Student: How does a small helical binder grip a site where a few hydrophobic side chains lie among many aspartates and glutamates? The target is a surface-adhesin protein E-like domain-containing protein from Acinetobacter.

Target sequence: MKKIILICITTMLSQYALAENWKFIVKDEDGSFYLDTDRIVKKDKTVNYWAKFVADADSEELDMKKGDYTLSHNLDQCADRTTNITLVEDYKKNGQLINSDPQDSDPSNIDDDEINLAFFKVVCK

Starting minibinder: PTLSSFRMRFYKLGLQYNRAVEEIERTGNVEKYGPIVEKALRLFDKTSREFEEFLRERAAAKRGQ

Predicted structure:
């Protein structure tokens, strides 16, 4: 018997850390937005989080079928009230990754957008 | 609609356009990918008009305070 137990525990905890917990935040005419409450990372006045958009119907404009989803990694500057996306991942409903696209977007005002404001109220409490 | 929903629509349209153009350049298969480019351009025009109306309505709402 040996130290392998520590490695197994770390591996099991990593699997639990990957267990996502999607909380519904807000909906628009195209779909529903969720926040992964298990991957909110606060560092100083910056908050990193993952958002999921799920298409509620087929959309030619979004190139999505019902149930397809897009994940985005977001940075909120809570004191400045700004947000920007750093990564977009597109998935089919079955979880197949279609696209992974790093984003170099400038921060934008949270107060200008009802979706961004809804996320801000949760993550920057 | 929100700014976020229009940003997502423009992002997705740009992705469709760029991917189809890249495949035409790589493979020469205009028969398969040309219609995809034309659709993306048509949807871009439509989405741009909707976005302009959204911005006008948003500006009017702020003025009507």
């Amino acid at each position: 018997m040996k130290k392998i137990i520590l490695i197994c525990i770390t591996t099991m905890l990593s699997q639990y850390a990957l267990a996502e917990n999607w909380k519904f935040i807000v909906k628009d005419e195209d779909g529903s937005f969720y926040l992964d409450t298990d991957r909110i990372v606060k560092k100083d006045k910056t908050v990193n989080y993952w958002a999921k958009f799920v298409a509620d119907a087929d959309s030619e404009e979004l190139d999505m079928k019902k149930g397809d989803y897009t994940l985005s990694h977001n940075l909120d500057q809570c004191a400045d009230r700004t947000t920007n996306i750093t990564l977009v991942e597109d998935y089919k409903k079955n979880g197949q990754l279609i696209n992974s696209d790093p984003q170099d977007s400038d921060p934008s005002n949270i107060d200008d957008d009802e979706i961004n404001l809804a996320f801000f109220k949760v993550v920057c409490k | 609609p929100t700014l976020s929903s229009f940003r997502m629509r423009f992002y997705k349209l740009g992705l469709q356009y760029n991917r189809a153009v890249e495949e035409i350049e790589r493979t020469g298969n205009v028969e398969k990918y040309g219609p995809i480019v034309e659709k993306a351009l048509r949807l871009f025009d439509k989405t741009s008009r909707e976005f302009e109306e959204f911005l006008r309505e948003r500006a009017a709402a702020k003025r009507g305070q």

Tutor: It must cover the hydrophobic surface without stranding those charges. All structures here, and all judgements of whether binding rises, falls or holds, are computed rather than measured. Each design modifies the best so far, the baseline, and is compared with it.

Student: Would you expect P1D/K12R/L15D to destabilise the complex?

Tutor: Yes, severely, by prediction. Binder Lys12, in the first helix, originally pairs with target Asp90, which binder Leu15 grazes. The new aspartates may be repelled, but no reliable pose emerges to show which replacement is responsible.

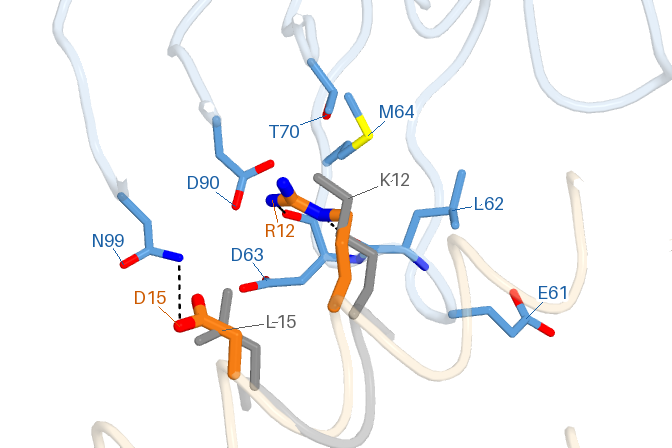
K12R and L15D, with old side chains gray and new ones orange, near target Leu62, Asp90 and Asn99 in blue. Throughout, dashed lines are the polar contacts of just the one model drawn; the text goes by what most predictions agree on, which may be fewer bonds.

Student: Does M8R bind less well than the baseline?

Tutor: No, it is predicted to bind better and becomes the baseline. Like methionine, this first-helix arginine rests against target Phe53 and Leu62. It probably preserves the hydrophobic contact while adding a charge suited to the acidic surroundings.

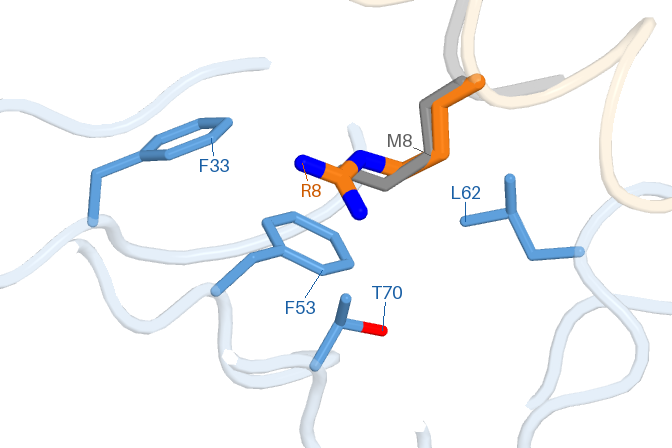
M8R beside target Phe33, Phe53 and Leu62.

Student: Characterise the binding outcome of S4T/K12H/Q16R.

Tutor: Predicted binding is about unchanged, so the baseline stays. Binder Thr4 keeps serine's hydrogen bonds to target Asp113 and adds contact with Phe33 and Ile115. Binder His12 loses the salt bridge but still covers target Leu62, while Arg16 reaches the target backbone at Glu60 and Glu61. Gains and losses may cancel.

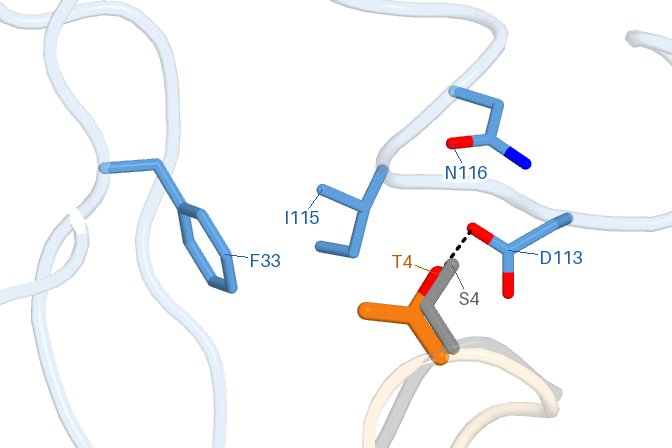
S4T beside target Phe33, Asp113 and Ile115.

Student: How does K12G fare?

Tutor: Worse, in the model. Glycine gives up lysine's salt bridge to target Asp90 and its packing against Leu62, suggesting that this position needs a substantial side chain. Glycine may also loosen the helix.

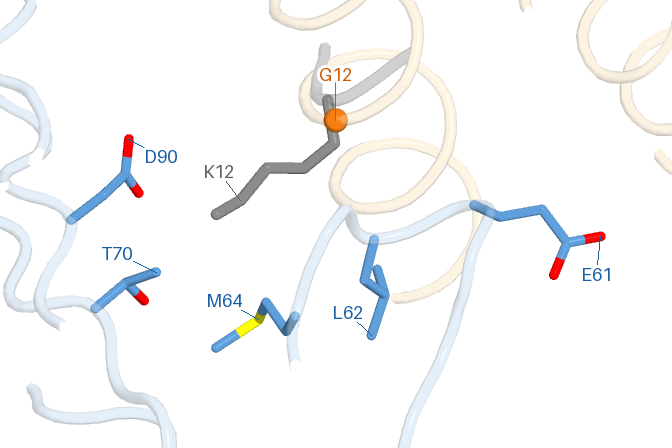
K12G near target Leu62, Thr70 and Asp90.

Student: Would S4W/L15R/L43R destabilise the complex?

Tutor: Yes, that is the prediction. Binder Trp4 spreads over target Phe33, Ile85 and Ile115 but loses the hydrogen bonds to Asp113. Binder Arg15 gains salt bridges to target Asp90 and Asp101, while Arg43, in the second helix, loses leucine's packing against target Glu60 and Glu61. The losses apparently outweigh the gains.

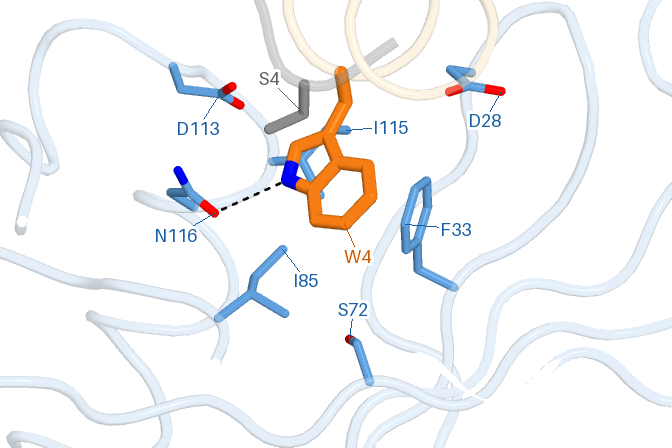
S4W among target Phe33, Ile85, Asp113 and Ile115.

Student: Does T2H/K12R bind less well than the baseline?

Tutor: No, modelled binding improves, and both replacements carry forward. In the binder's opening loop, His2 hydrogen-bonds to target Glu29 and Glu114, whereas threonine bonds to Asp113. Binder Arg12 keeps the salt bridge to target Asp90, adding contact with Met64 and a hydrogen bond to the Leu62 backbone. Either replacement, or both, could be responsible.

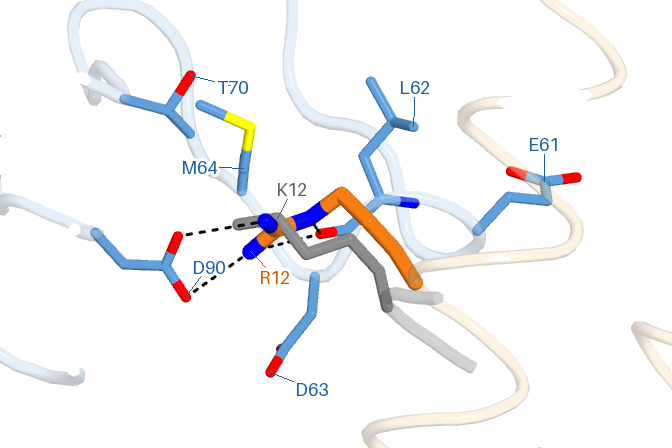
K12R beside target Leu62, Met64 and Asp90.

Student: What is the binding outcome of L43R alone?

Tutor: Predicted binding is greatly impaired. Leucine lies against target Glu60, whereas arginine forms a salt bridge and a backbone hydrogen bond with it. Elsewhere, binder Tyr11, Leu13 and Gln16 lose contacts, so the new pairing may come at the expense of the wider fit.

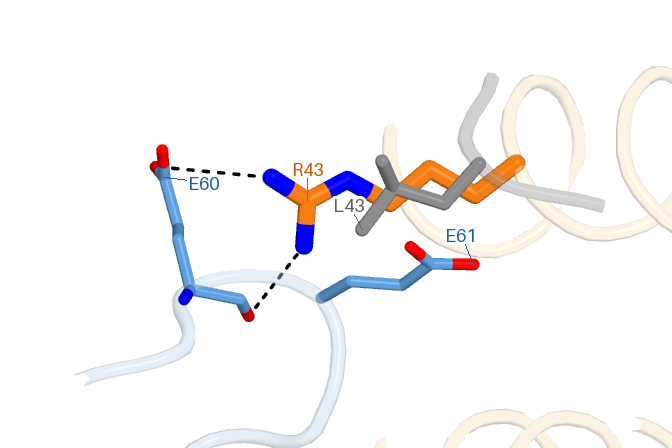
L43R beside target Glu60 and Glu61.

Student: How does N29D/E53A/A61E fare?

Tutor: About equally by prediction, so it is not kept. These binder positions, 29 in the connecting loop and the others in the second helix, make no lasting contact with the target before or after.

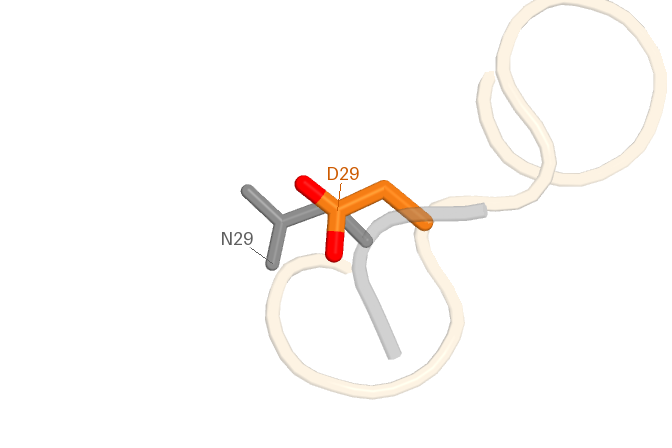
N29D, with no target residue near enough to draw.

Student: Would you expect R8I/L13V to destabilise the complex?

Tutor: Yes, the computed loss is large. In this baseline, binder Arg8 pairs with target Asp28 and Asp30 while lying against Phe33, Phe53 and Leu62, and binder Leu13 touches target Glu61. Shorter, branched side chains probably cannot do the same, though the design has no dependable pose to inspect.

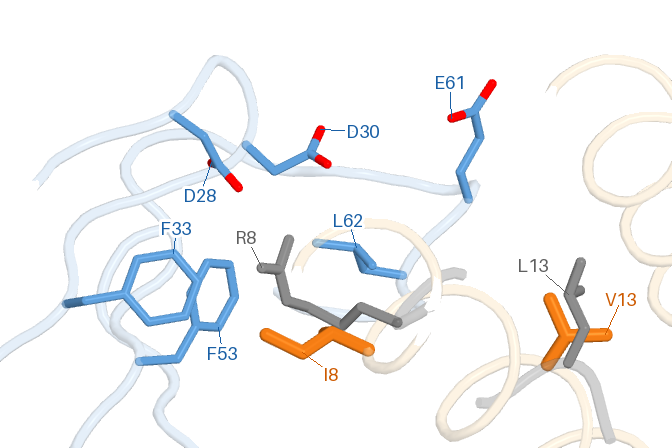
R8I and L13V near target Asp28, Asp30, Phe53 and Glu61.

Student: Does R9I/T47H bind less well than the baseline?

Tutor: Yes, far less well in the model. Binder Arg9 pairs with target Asp30 and leans on Glu61 and Leu62, whereas binder Thr47 only brushes the target. Losing arginine is the likelier cause, but the replacements are not separated and the new pose is uncertain.

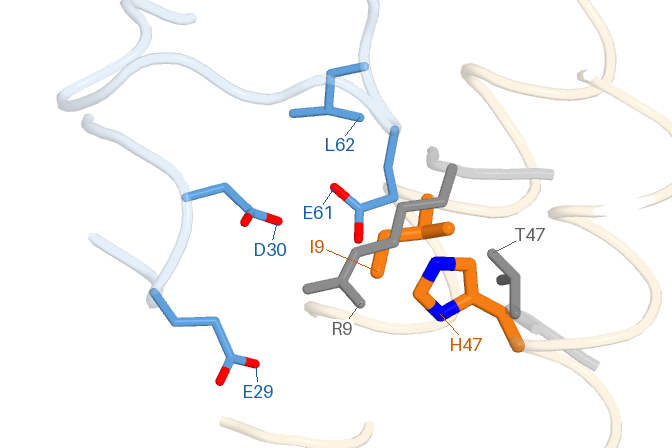
R9I and T47H near target Asp30, Glu61 and Leu62.

Student: Characterise the outcome of H2F/Y11W/R19L.

Tutor: Predicted binding is sharply impaired. Binder Phe2 trades hydrogen bonds for packing against target Asp28, Glu114 and Ile115. In the first helix, Trp11 loses tyrosine's hydrogen bond to target Gln103, and Leu19 loses arginine's salt bridge to target Asp101. Each removes a polar partner, so all may contribute.

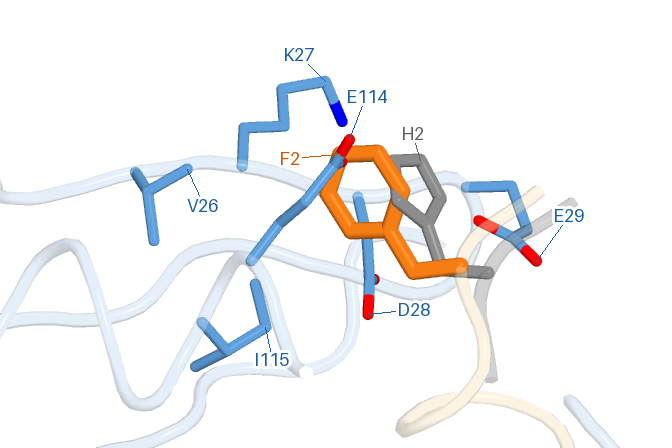
H2F near target Asp28, Glu29, Glu114 and Ile115.

Student: How does Q16N/L43Y fare?

Tutor: Far worse, by prediction. Binder Asn16 still touches target Asp63 but lacks glutamine's hydrogen bonds to the Glu60 and Glu61 backbone, perhaps because it is shorter. Binder Tyr43 hydrogen-bonds to target Glu60, yet its bulk could also disturb the fit.

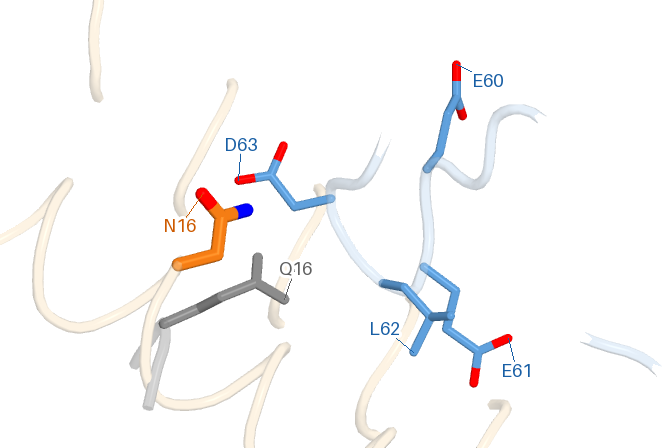
Q16N beside target Glu60, Glu61 and Asp63.

Student: Would R7F/R12Y destabilise the complex?

Tutor: No, modelled stability stays about the same, and the baseline stands. Binder Phe7, in the first helix, loses arginine's salt bridge to target Asp113. Binder Tyr12 also gives up a salt bridge, but lies against target Leu62 and hydrogen-bonds to Thr70 and Asp90. Neither positive charge seems indispensable.

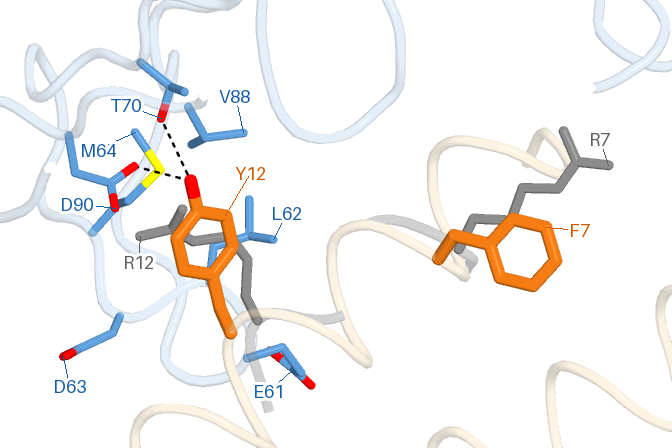
R12Y and R7F, with target Leu62, Thr70 and Asp90.

Student: Does R7N/K39Y/T47N bind less well than the baseline?

Tutor: Yes, it is predicted to. Binder Asn7 loses contact with target Asp113. In the second helix, Tyr39 turns lysine's salt bridge to target Glu60 into a hydrogen bond, and Asn47 remains peripheral. Since Arg7 appears dispensable, losing Lys39 is a plausible cause.

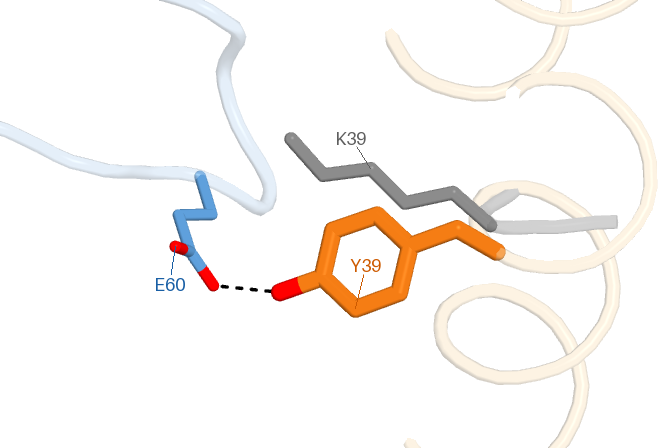
K39Y beside target Glu60.

Student: What is the binding outcome of P1N/L13N?

Tutor: Computed binding is impaired. The binder's first residue only skims target Glu29 either way, while Asn13 loses leucine's contact with target Glu61. That loss, or asparagine's weaker preference for helices, may explain it.

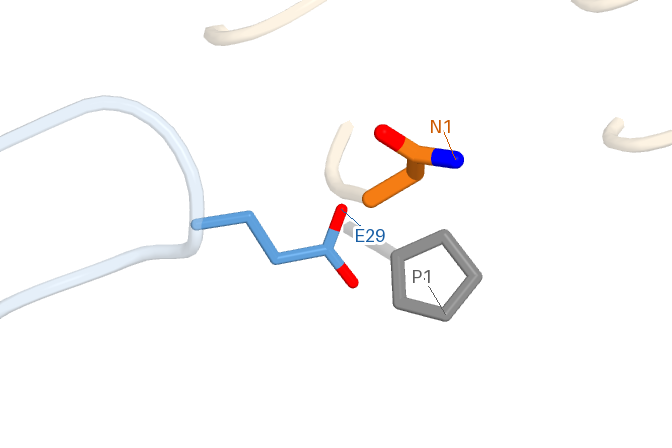
P1N near target Glu29.

Student: How does E53A fare alone?

Tutor: About equally in the model, so it is not adopted. Neither side chain at this binder position engages the target, and removing a negative charge here brings no evident benefit.

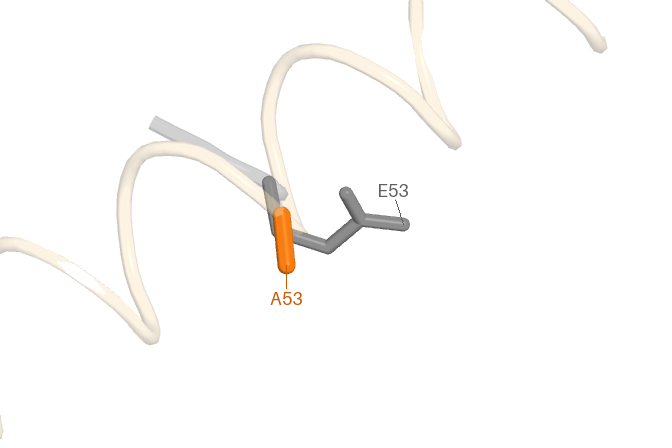
E53A, with no target residue close enough to show.

Student: Would you expect K46E to destabilise the complex?

Tutor: Yes, the predicted destabilisation is large. Binder Lys46, in the second helix, forms a salt bridge with target Glu61. Glutamate loses that contact and is probably repelled by the acidic loop.

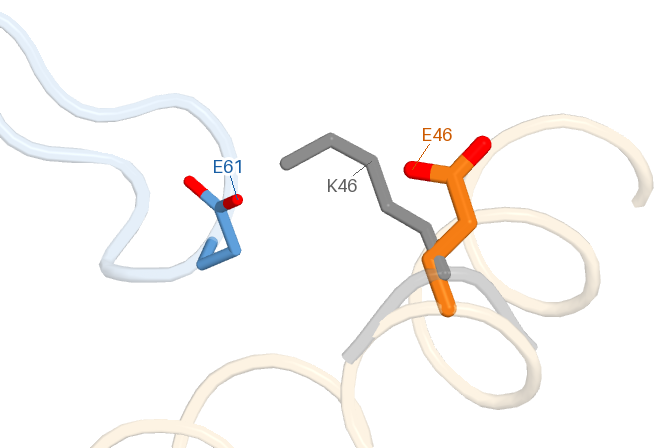
K46E near target Glu61.

Student: Does R7F/R12Y/N29D bind less well than the baseline?

Tutor: No, it is predicted to bind better and becomes the baseline. Binder Phe7 again lets go of target Asp113, and binder Tyr12 rests on target Leu62, exchanging the Asp90 salt bridge for a hydrogen bond. Only N29D distinguishes this from the neutral R7F/R12Y design, yet binder Asp29 has no persistent target contact. The contacts do not explain the gain.

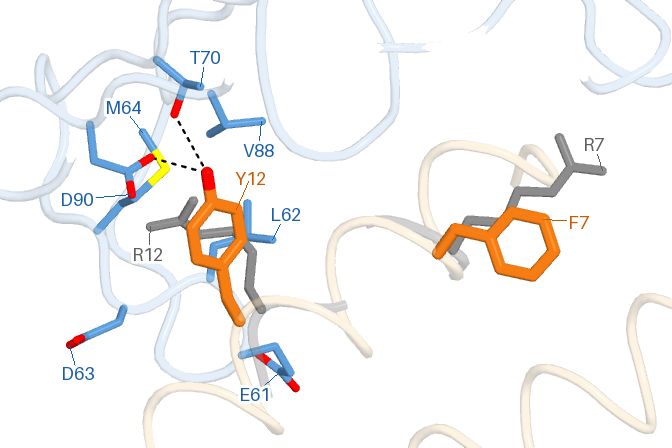
R12Y and R7F, with target Leu62, Val88 and Asp90.

Student: Which design is best overall?

Tutor: That one, carrying T2H/R7F/M8R/K12Y/N29D relative to the start, and predicted to bind far better than the starting design.

Final sequence: PHLSSFFRRFYYLGLQYNRAVEEIERTGDVEKYGPIVEKALRLFDKTSREFEEFLRERAAAKRGQ

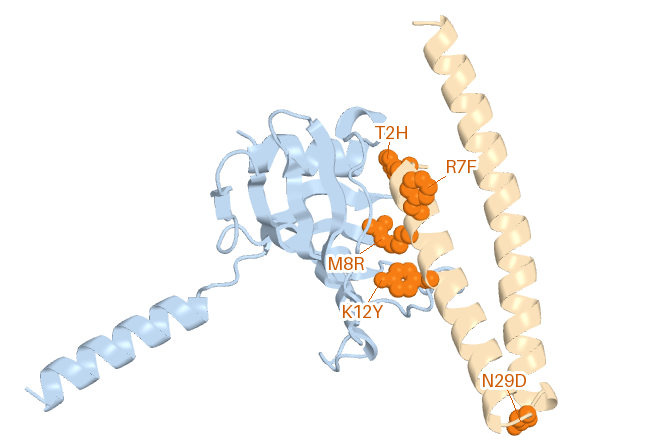
The final complex, with the target pale blue, the binder pale orange and the changed side chains as orange spheres.

Student: What does this target want from a binder?

Tutor: The predictions favor long, positive side chains at particular places. Binder Arg8 covers target Phe33, Phe53 and Leu62 while reaching Asp28, and binder Lys46 pairs with target Glu61. Binder Arg9 and Lys39 look useful too, though that evidence comes from combined replacements.

They also favor a side chain at binder position 12 that covers target Leu62 and offers a polar group, as tyrosine and arginine do. Along the target's Glu60 loop, they support keeping binder Leu43 and, less certainly, Leu13 and Gln16. The binder's polar His2, Tyr11 and Arg19 are supported as a group.

They disfavor glycine at binder position 12, an acid at 46 and arginine at 43. Even on so acidic a target, a new salt bridge seems to help only if the surrounding fit survives.